# Side-chain replacements in an antibody Fv against Asgard Gar1

## The starting design

The target is the H/ACA RNA-protein complex protein Gar1 from the Asgard group, possibly a single domain of it, and the binder is an antibody Fv. All structures and effects described here are model predictions, untested by experiment.

Target: MNLRRLGKVLHVSKTGSIILRTQKIPGIGTSVVDKSLDRIGTVSDVFGPVTHPYVAVSPANNVDTDRLVNRVLYLYEG

Starting design: VH: QVQLKESGPGLVAPSQSLSITCTVSGFSITDSAFNWVRQPPGKGLEWLGMILFDDSQYYNSALKSRLSISKDNSKSQVFLKMNSLHTDDTARYYCARVSPVNPSYWGQGTTLTVSS VL: DIQMTQSPASLSASVGETVTITCRASGNINDFLAWYQQKQGKSPQLLVYYASDLADGVPSRFSGSGSGTQYSLKINSLQPEDFGSYYCQHFIFGQRTFGGGTKLEIK

Modelled complex:
Amino acid sequence: MNLRRLGKVLHVSKTGSIILRTQKIPGIGTSVVDKSLDRIGTVSDVFGPVTHPYVAVSPANNVDTDRLVNRVLYLYEG
Amino acid sequence: QVQLKESGPGLVAPSQSLSITCTVSGFSITDSAFNWVRQPPGKGLEWLGMILFDDSQYYNSALKSRLSISKDNSKSQVFLKMNSLHTDDTARYYCARVSPVNPSYWGQGTTLTVSS
Amino acid sequence: DIQMTQSPASLSASVGETVTITCRASGNINDFLAWYQQKQGKSPQLLVYYASDLADGVPSRFSGSGSGTQYSLKINSLQPEDFGSYYCQHFIFGQRTFGGGTKLEIK
Repeated sequence: MNLRRLGKVLHVSKTGSIILRTQKIPGIGTSVVDKSLDRIGTVSDVFGPVTHPYVAVSPANNVDTDRLVNRVLYLYEG
Repeated sequence: QVQLKESGPGLVAPSQSLSITCTVSGFSITDSAFNWVRQPPGKGLEWLGMILFDDSQYYNSALKSRLSISKDNSKSQVFLKMNSLHTDDTARYYCARVSPVNPSYWGQGTTLTVSS
Repeated sequence: DIQMTQSPASLSASVGETVTITCRASGNINDFLAWYQQKQGKSPQLLVYYASDLADGVPSRFSGSGSGTQYSLKINSLQPEDFGSYYCQHFIFGQRTFGGGTKLEIK
């Protein structure tokens, strides 16, 4: 199992997406986890500047997205 | 109200197998990772293994050959099996979901005694 | 596998004192370290994740620090409810190993 740092959560969008900034562009559809390895959601979009893009993560069910602000999330390869 | 509850045989003879069930109520287990941890009487914690949301399993390398972890999302249950029991396997066995951002949940543990 | 050496094994201190517990990993764990508290007769509880991030609800008198192979848990202004056992744990690459534990007794 490879756990790769995605980035720190900046905020939650008006539509409920978790917004992060990253240097390592993830694939759309990649699962996103916290360090406890709970599934947080799925990468739904990558946008903004090429060198420091933003990533939108569509949250999994029952995720309290407000508690994620300033937490580091990871890409789960599986 | 969230609860994790371990259920096991209590007493088992050496060389036999252990099966412990963790029954989870109060939330869906589908997206959570679960850990199994044991603690011999008067001793420290020992991690046994975990199962992830996608059924991937990881085990304590010293015990891997004897362990099997599985789950059934529809029954809200996580299972631990351990083969070839020794008296050294006498311990309290816990299931746990640990989160730095959400409340962590531990079962109360169930005691296993391995004795002739 | 990476082993965790935790010290001291036991510690006595008075209310109001500051104590420090240490863990040493046999290889670099890149801050993938947690601290747990276990009060007598209870299940363990998470205190610190990511070496220094307090879990929600944990009092600010607890702090974690360190990097690489050496990590510490500090408890400022010790309170009576802090007695019990403390464990570090690394969690690198789907492996997890607890330290041997520290029993903290309040004088």

Numbering is sequential along each chain. Binder residues are marked VH or VL, and unmarked residues belong to Gar1.

The Fv sits over the Gar1 loop from Lys35 to Arg39. VH Asp31 forms a salt bridge with Arg39, VH Arg97 with Asp38, and VL Asp56 with the helical Arg67. CDR-H2 covers Leu37 and the strand residues Val33 and Tyr76, while VL aromatic rings gather around Lys35 and Ser36. Each candidate is compared with the parent sequence, the best design up to that point.

## VH F53W

It would seem that VH F53W leaves predicted affinity for the target lower. VH Phe53, in CDR-H2, lies against Ser31, Val33, Arg39 and Tyr76. The candidate cannot be placed reliably, so its contacts are unknown, but the larger indole may not fit among these residues.

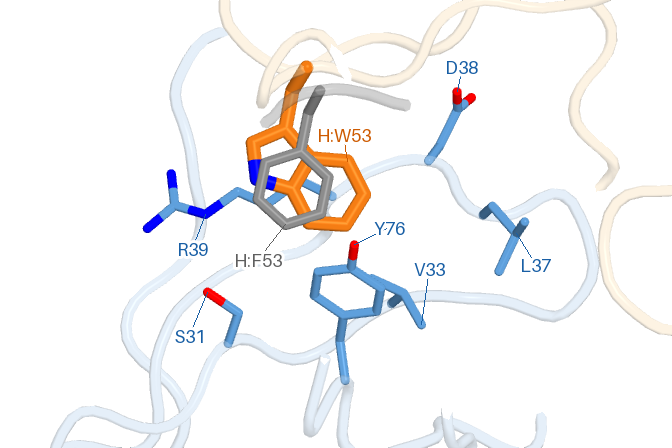
VH F53W near Gar1 Val33, Arg39 and Tyr76, with the old side chain gray, the new one orange and target residues blue. Each close-up shows one of several predicted models, with close polar atoms joined by dashes; some don't hold up in repeat predictions, and the text doesn't count them.

## VH F53L and VH Y58F

For the VH F53L and Y58F variant, the predicted affinity declines sharply. Leucine removes the flat ring at VH 53, and VH Tyr58, which touches Met1, loses its hydroxyl. No dependable binding geometry emerges, and the two effects cannot be separated.

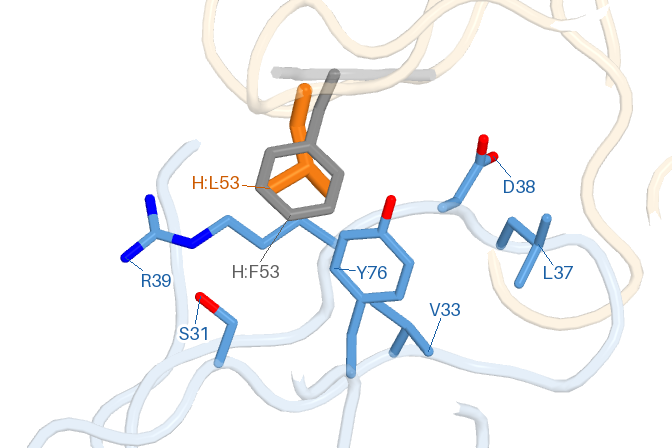
VH F53L with Gar1 Ser31, Val33, Arg39 and Tyr76.

## VH F53W and VL D31E

Combining VH F53W with VL D31E is likely a setback. VL Asp31, in CDR-L1, has no consistent target contact in the parent sequence, and the candidate's placement is uncertain. Tryptophan alone is already unfavorable, and lengthening this acid does not rescue it.

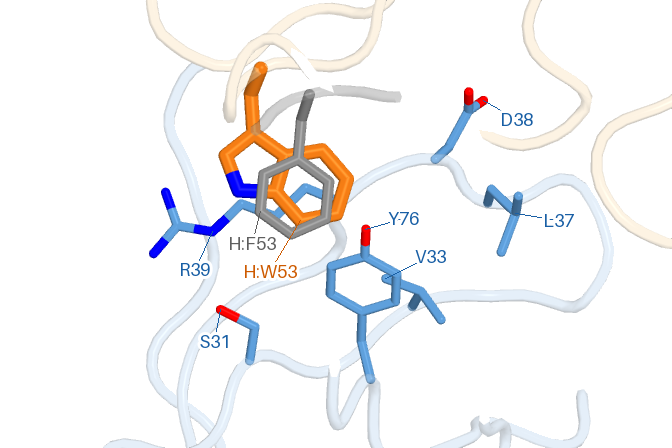
VH F53W beside Gar1 Val33, Leu37, Arg39 and Tyr76.

## VH F53D and VH D54L

It would seem that VH F53D with D54L leaves predicted affinity much lower. The pair puts a charge where the phenyl ring meets Val33 and Tyr76, and removes the carboxylate that hydrogen-bonds to Tyr76. Either change could be costly, though the complex is too uncertain to show which.

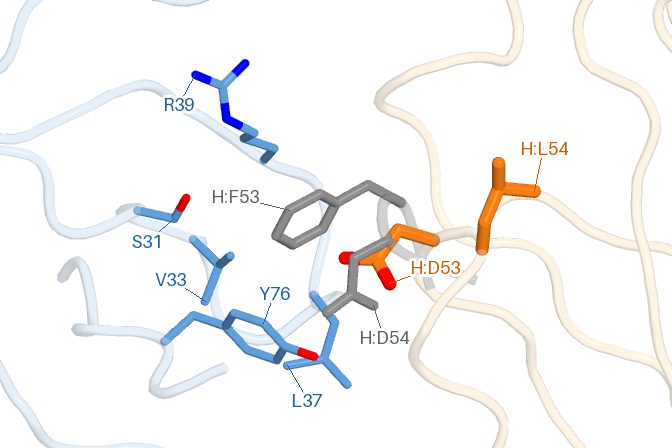
VH F53D and D54L, laid onto the earlier design's pose, near Gar1 Val33, Arg39 and Tyr76.

## VH D31N and VH L52F

For the VH D31N and L52F variant, the computed affinity falls steeply. Neutral asparagine cannot keep the CDR-H1 salt bridge to Arg39, and phenylalanine adds bulk where VH Leu52 meets Leu37 and Tyr76. Without a reliable structure, lost charge and crowding both remain possible causes.

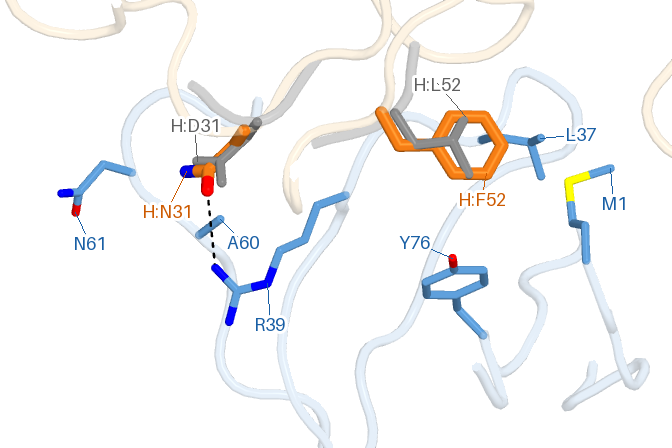
VH D31N and L52F with Gar1 Leu37, Arg39 and Tyr76.

## VH D31Q and VH A33G

VH D31Q together with A33G is likely a step backward. Glutamine also gives up the charge facing Arg39. Glycine may loosen CDR-H1 where the backbone of VH Ala33 hydrogen-bonds to Asp38. Both explanations are tentative, since the binding mode is unresolved.

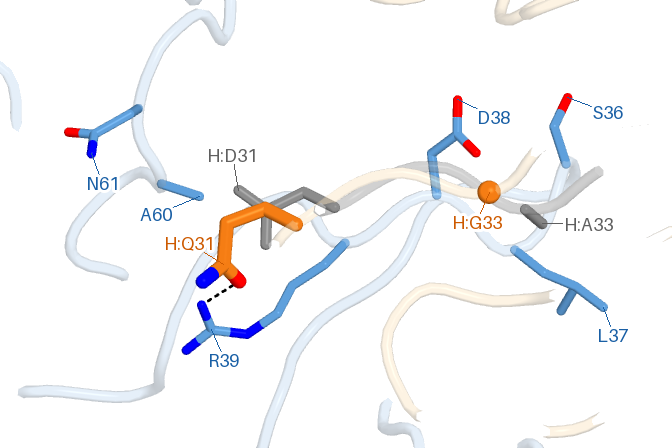
VH D31Q and A33G near Gar1 Leu37, Asp38 and Arg39.

## VH R97N

It would seem that VH R97N lowers predicted affinity. VH Arg97, at the base of CDR-H3, pairs with Asp38, and a short neutral amide cannot supply that salt bridge. This plausibly explains the loss, although the candidate has no trustworthy pose. The starting design remains the parent sequence.

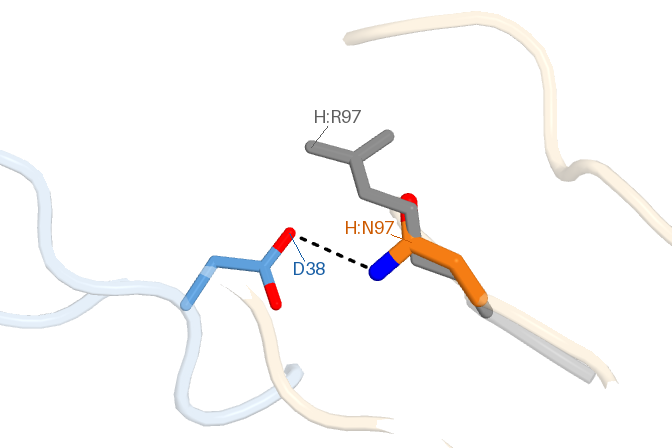
VH R97N and Gar1 Asp38.

## VL F32Y

For the VL F32Y variant, the predicted affinity improves. The CDR-L1 ring keeps its contact with Lys35 and now reaches Ser36, its hydroxyl probably suiting this polar loop.

The interface also shifts elsewhere. VH Val101 gains contact with Ile40 and a backbone hydrogen bond with Asp64, and VH Asn102 bonds to the Val63 backbone. VH Asp31 loses its backbone bond with Arg39, VH Met50 leaves Leu37, and VH Leu52 leaves Tyr76. The benefit may therefore be partly indirect. This candidate becomes the parent sequence.

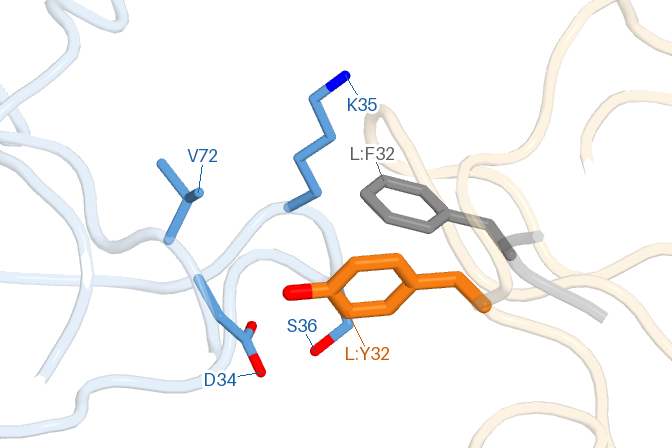
VL F32Y near Gar1 Asp34, Lys35 and Ser36, with the old binder laid onto the new pose.

## VH A33N

VH A33N is likely an improvement. In the parent sequence, VH Ala33 only grazes Asp38, whereas asparagine hydrogen-bonds to the Leu37 backbone. A small amide seems well suited to the exposed main chain of this loop. VH Leu52 also regains Tyr76, and VL Tyr32 bonds to the Lys35 backbone. The replacement is carried forward.

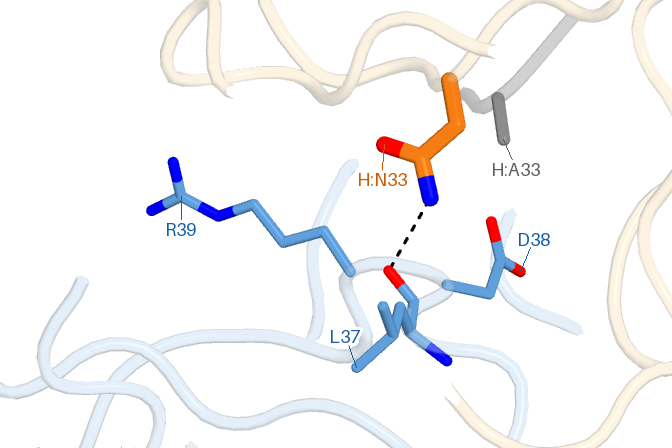
VH A33N with Gar1 Leu37, Asp38 and Arg39.

## VL Y50A and VL I92L

It would seem that VL Y50A with I92L leaves predicted affinity lower. VL Tyr50, in CDR-L2, now hydrogen-bonds to Asp34 and rests against Arg71, while alanine retains only a marginal contact with Arg71. At VL 92, leucine touches Lys35 as isoleucine does. The lost ring is the more probable cause, though it is not isolated.

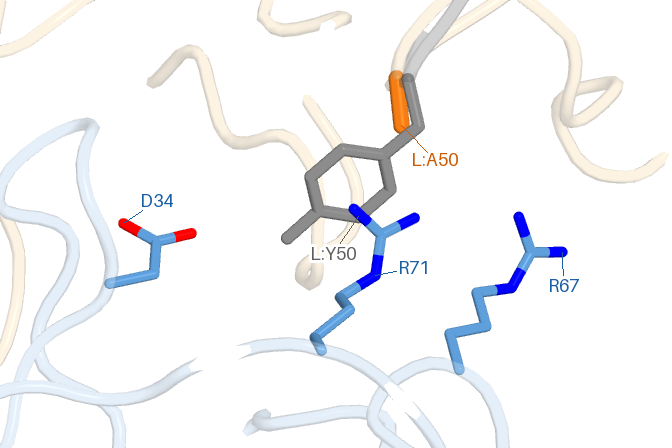
VL Y50A near Gar1 Asp34, Arg67 and Arg71.

## VH F53T and VL Y32M

For the VH F53T and VL Y32M variant, the modelled affinity drops substantially. Threonine offers little surface to Val33, Arg39 and Tyr76, and methionine lacks the ring and hydroxyl that VL Tyr32 presents to Lys35 and Ser36. The candidate finds no reliable placement, and neither loss can be singled out.

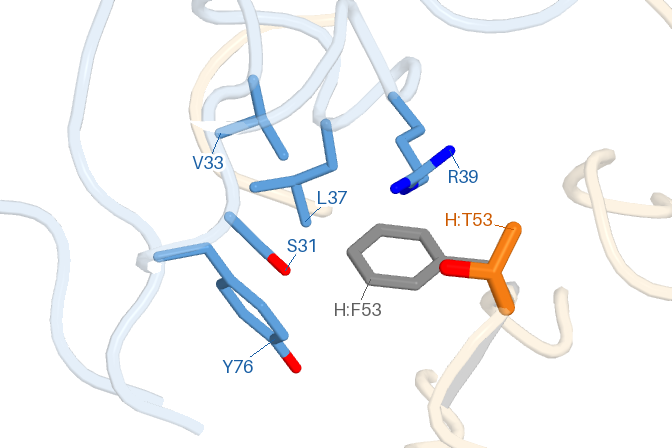
VH F53T with Gar1 Val33, Arg39 and Tyr76.

## VL D56K

VL D56K is likely a wash. The CDR-L2 salt bridge to Arg67 disappears and the lysine hardly reaches that residue, while VH Asn102 gains contact with Val63. The bridge may contribute little, or the gain may offset it. The parent sequence keeps aspartate.

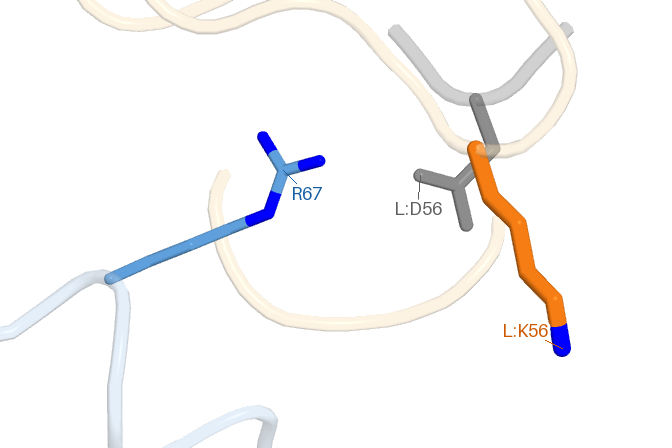
VL D56K and Gar1 Arg67.

## VH D31R and VL N30S

It would seem that VH D31R with VL N30S reduces predicted affinity. Arginine replaces the salt bridge to Arg39 with a close approach of like charges. VL Ser30 gains a hydrogen bond to Lys35, which the asparagine only brushes. Repulsion probably outweighs that bond, consistent with the other candidates that remove VH Asp31.

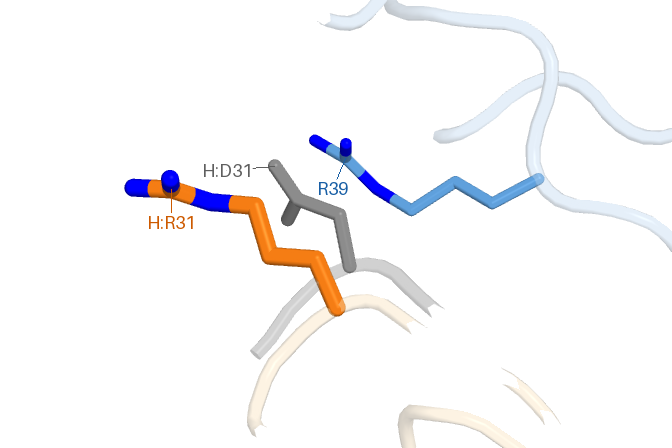
VH D31R and Gar1 Arg39.

## VH S56N and VH N102Q

For the VH S56N and N102Q variant, the predicted affinity rises. VH Asn56 preserves the serine's hydrogen bond to Tyr76. In CDR-H3, the longer VH Gln102 trades a bond to the Val63 backbone for one to the Arg39 backbone, while lying against Val63. The extra reach may help, but neither replacement is tested alone. Both enter the parent sequence.

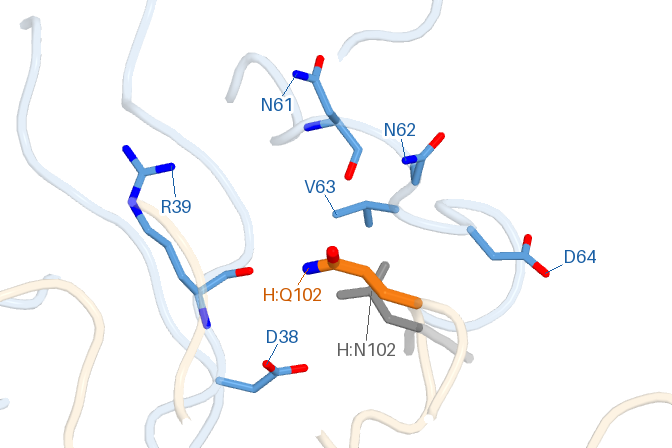
VH N102Q among Gar1 Arg39, Asn62, Val63 and Asp64.

## VL Y50W and VL F93L

VL Y50W with F93L is likely a gain. Tryptophan gives up the hydrogen bond to Asp34 but spans both Arg67 and Arg71, and a broad aromatic face generally suits arginine. Together with the alanine candidate, this suggests that ring surface matters more here than the hydroxyl.

In CDR-L3, VL Leu93 exchanges side-chain contacts with Leu3 and Lys35 for one with Met1, keeping the backbone bond with Lys35. The individual contributions are unknown, and both replacements are retained.

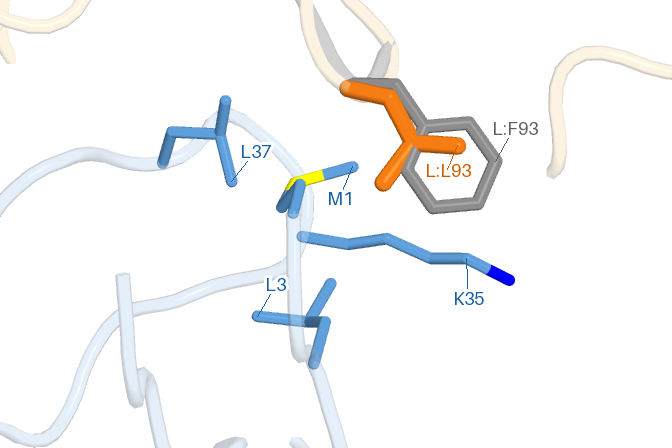
VL F93L near Gar1 Met1, Leu3, Lys35 and Leu37.

## VH L52Y and VL F91Y

It would seem that VH L52Y with VL F91Y leaves predicted affinity far lower. VH Tyr52 keeps Leu37 and gains a hydrogen bond to the Ser36 backbone, but loses Tyr76. VL Tyr91 contacts Ser36 as before, and the VL Leu54 backbone loses a bond to Arg67.

These changes do not fully explain so large a drop. Both aromatic replacements at VH 52 fare badly, hinting at limited room, although each accompanies another change.

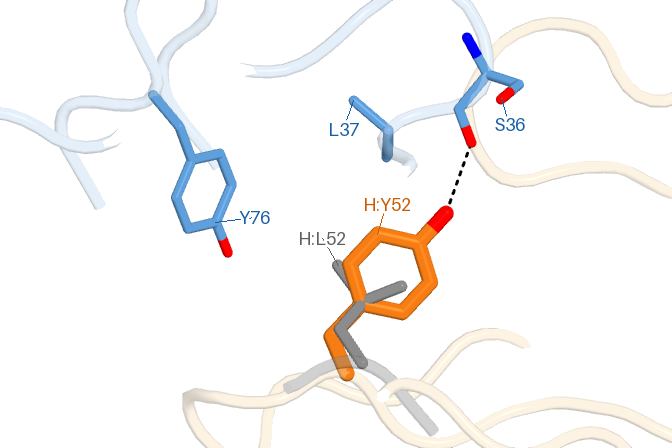
VH L52Y with Gar1 Ser36, Leu37 and Tyr76.

## VH Y58F and VL D53R

For the VH Y58F and VL D53R variant, the computed affinity improves. VH Phe58 keeps Leu37 and adds Met1, both nonpolar partners. VL Arg53 abandons a salt bridge with Arg71 and sits near that like charge, but hydrogen-bonds to the Arg67 backbone.

Elsewhere, VH Asp31 reaches Ala60, VH Asn33 bonds to Asp38, and the VH Pro100 backbone bonds to Arg67 as the VL Leu54 backbone lets go of it. These gains may outweigh the repulsion, though neither replacement can take sole credit. Both are carried forward, and the result suggests that F53L drives the earlier loss involving Y58F.

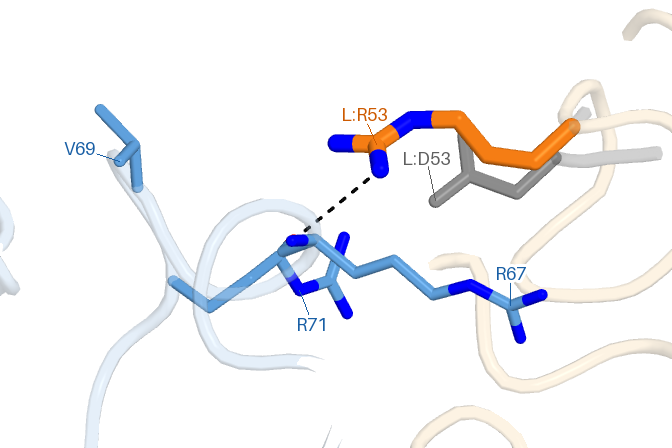
VL D53R near Gar1 Arg67, Val69 and Arg71.

## VH S99K and VH V101T

VH S99K with V101T is likely neutral overall. VH Lys99 turns a hydrogen bond with Asp38 into a salt bridge. VH Thr101 keeps Val63, Leu68 and the backbone bond with Asp64 but loses Ile40, and VH Gln102 moves from Val63 to Asn62. Better charge pairing may cancel against poorer nonpolar contact. Neither replacement is adopted.

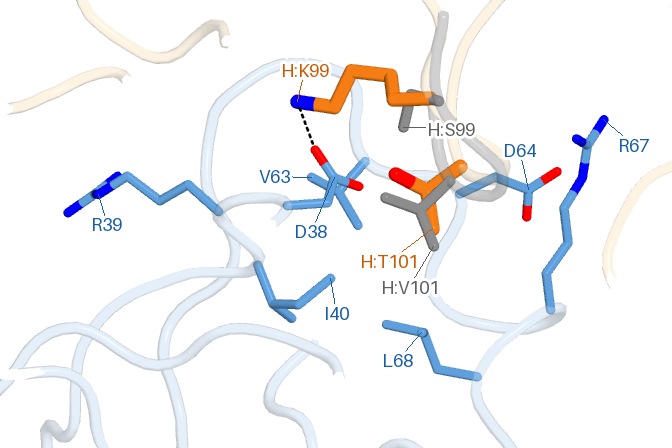
VH V101T and S99K with Gar1 Asp38, Ile40, Val63 and Leu68.

## The final design

The best design carries VH A33N, S56N, Y58F and N102Q with VL F32Y, Y50W, D53R and F93L. Its predicted binding is far better than that of the starting design, and its interface is modelled with confidence.

Final design: VH: QVQLKESGPGLVAPSQSLSITCTVSGFSITDSNFNWVRQPPGKGLEWLGMILFDDNQFYNSALKSRLSISKDNSKSQVFLKMNSLHTDDTARYYCARVSPVQPSYWGQGTTLTVSS VL: DIQMTQSPASLSASVGETVTITCRASGNINDYLAWYQQKQGKSPQLLVYWASRLADGVPSRFSGSGSGTQYSLKINSLQPEDFGSYYCQHFILGQRTFGGGTKLEIK

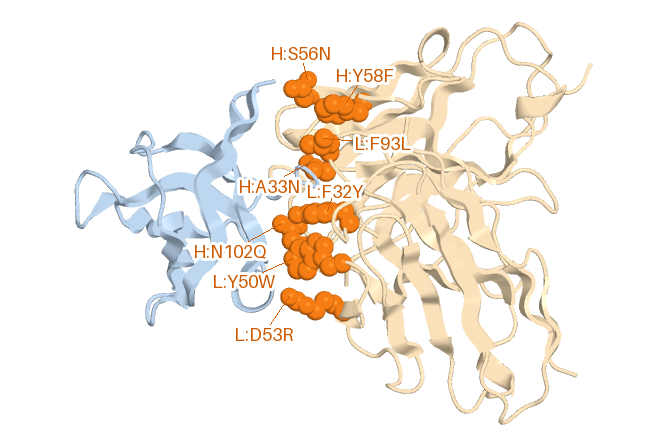
The final complex, with Gar1 pale blue, the Fv pale orange and side chains that differ from the start as orange spheres.

## What Gar1 favors in a binder

The predictions favor hydrogen-bonding side chains along the loop from Lys35 to Arg39. VL Tyr32 and VH Asn33, each beneficial as a single replacement, both bond to its backbone. An acid at VH 31 suits Arg39, while VH Asn33 and Ser99 engage Asp38. VH Arg97 appears worth keeping, although its salt bridge is absent from the final model.

Around Val33, Leu37, Tyr76 and Met1, the favored arrangement is nonpolar and closely sized: leucine at VH 52 and phenylalanine at VH 53 and 58, with polar VH 54 and 56 bonding to Tyr76. VH Val101 covers Ile40, Val63 and Leu68, with VH Gln102 alongside. Arg67 and Arg71 appear to prefer a broad ring at VL 50, whereas the acids at VL 53 and 56 seem dispensable.

The predictions argue against replacing VH Phe53, placing an aromatic ring at VH 52, neutralizing or reversing VH Asp31, and stripping the rings from VL 32 or 50. Much of this evidence comes from paired replacements, so it is less certain for any one position.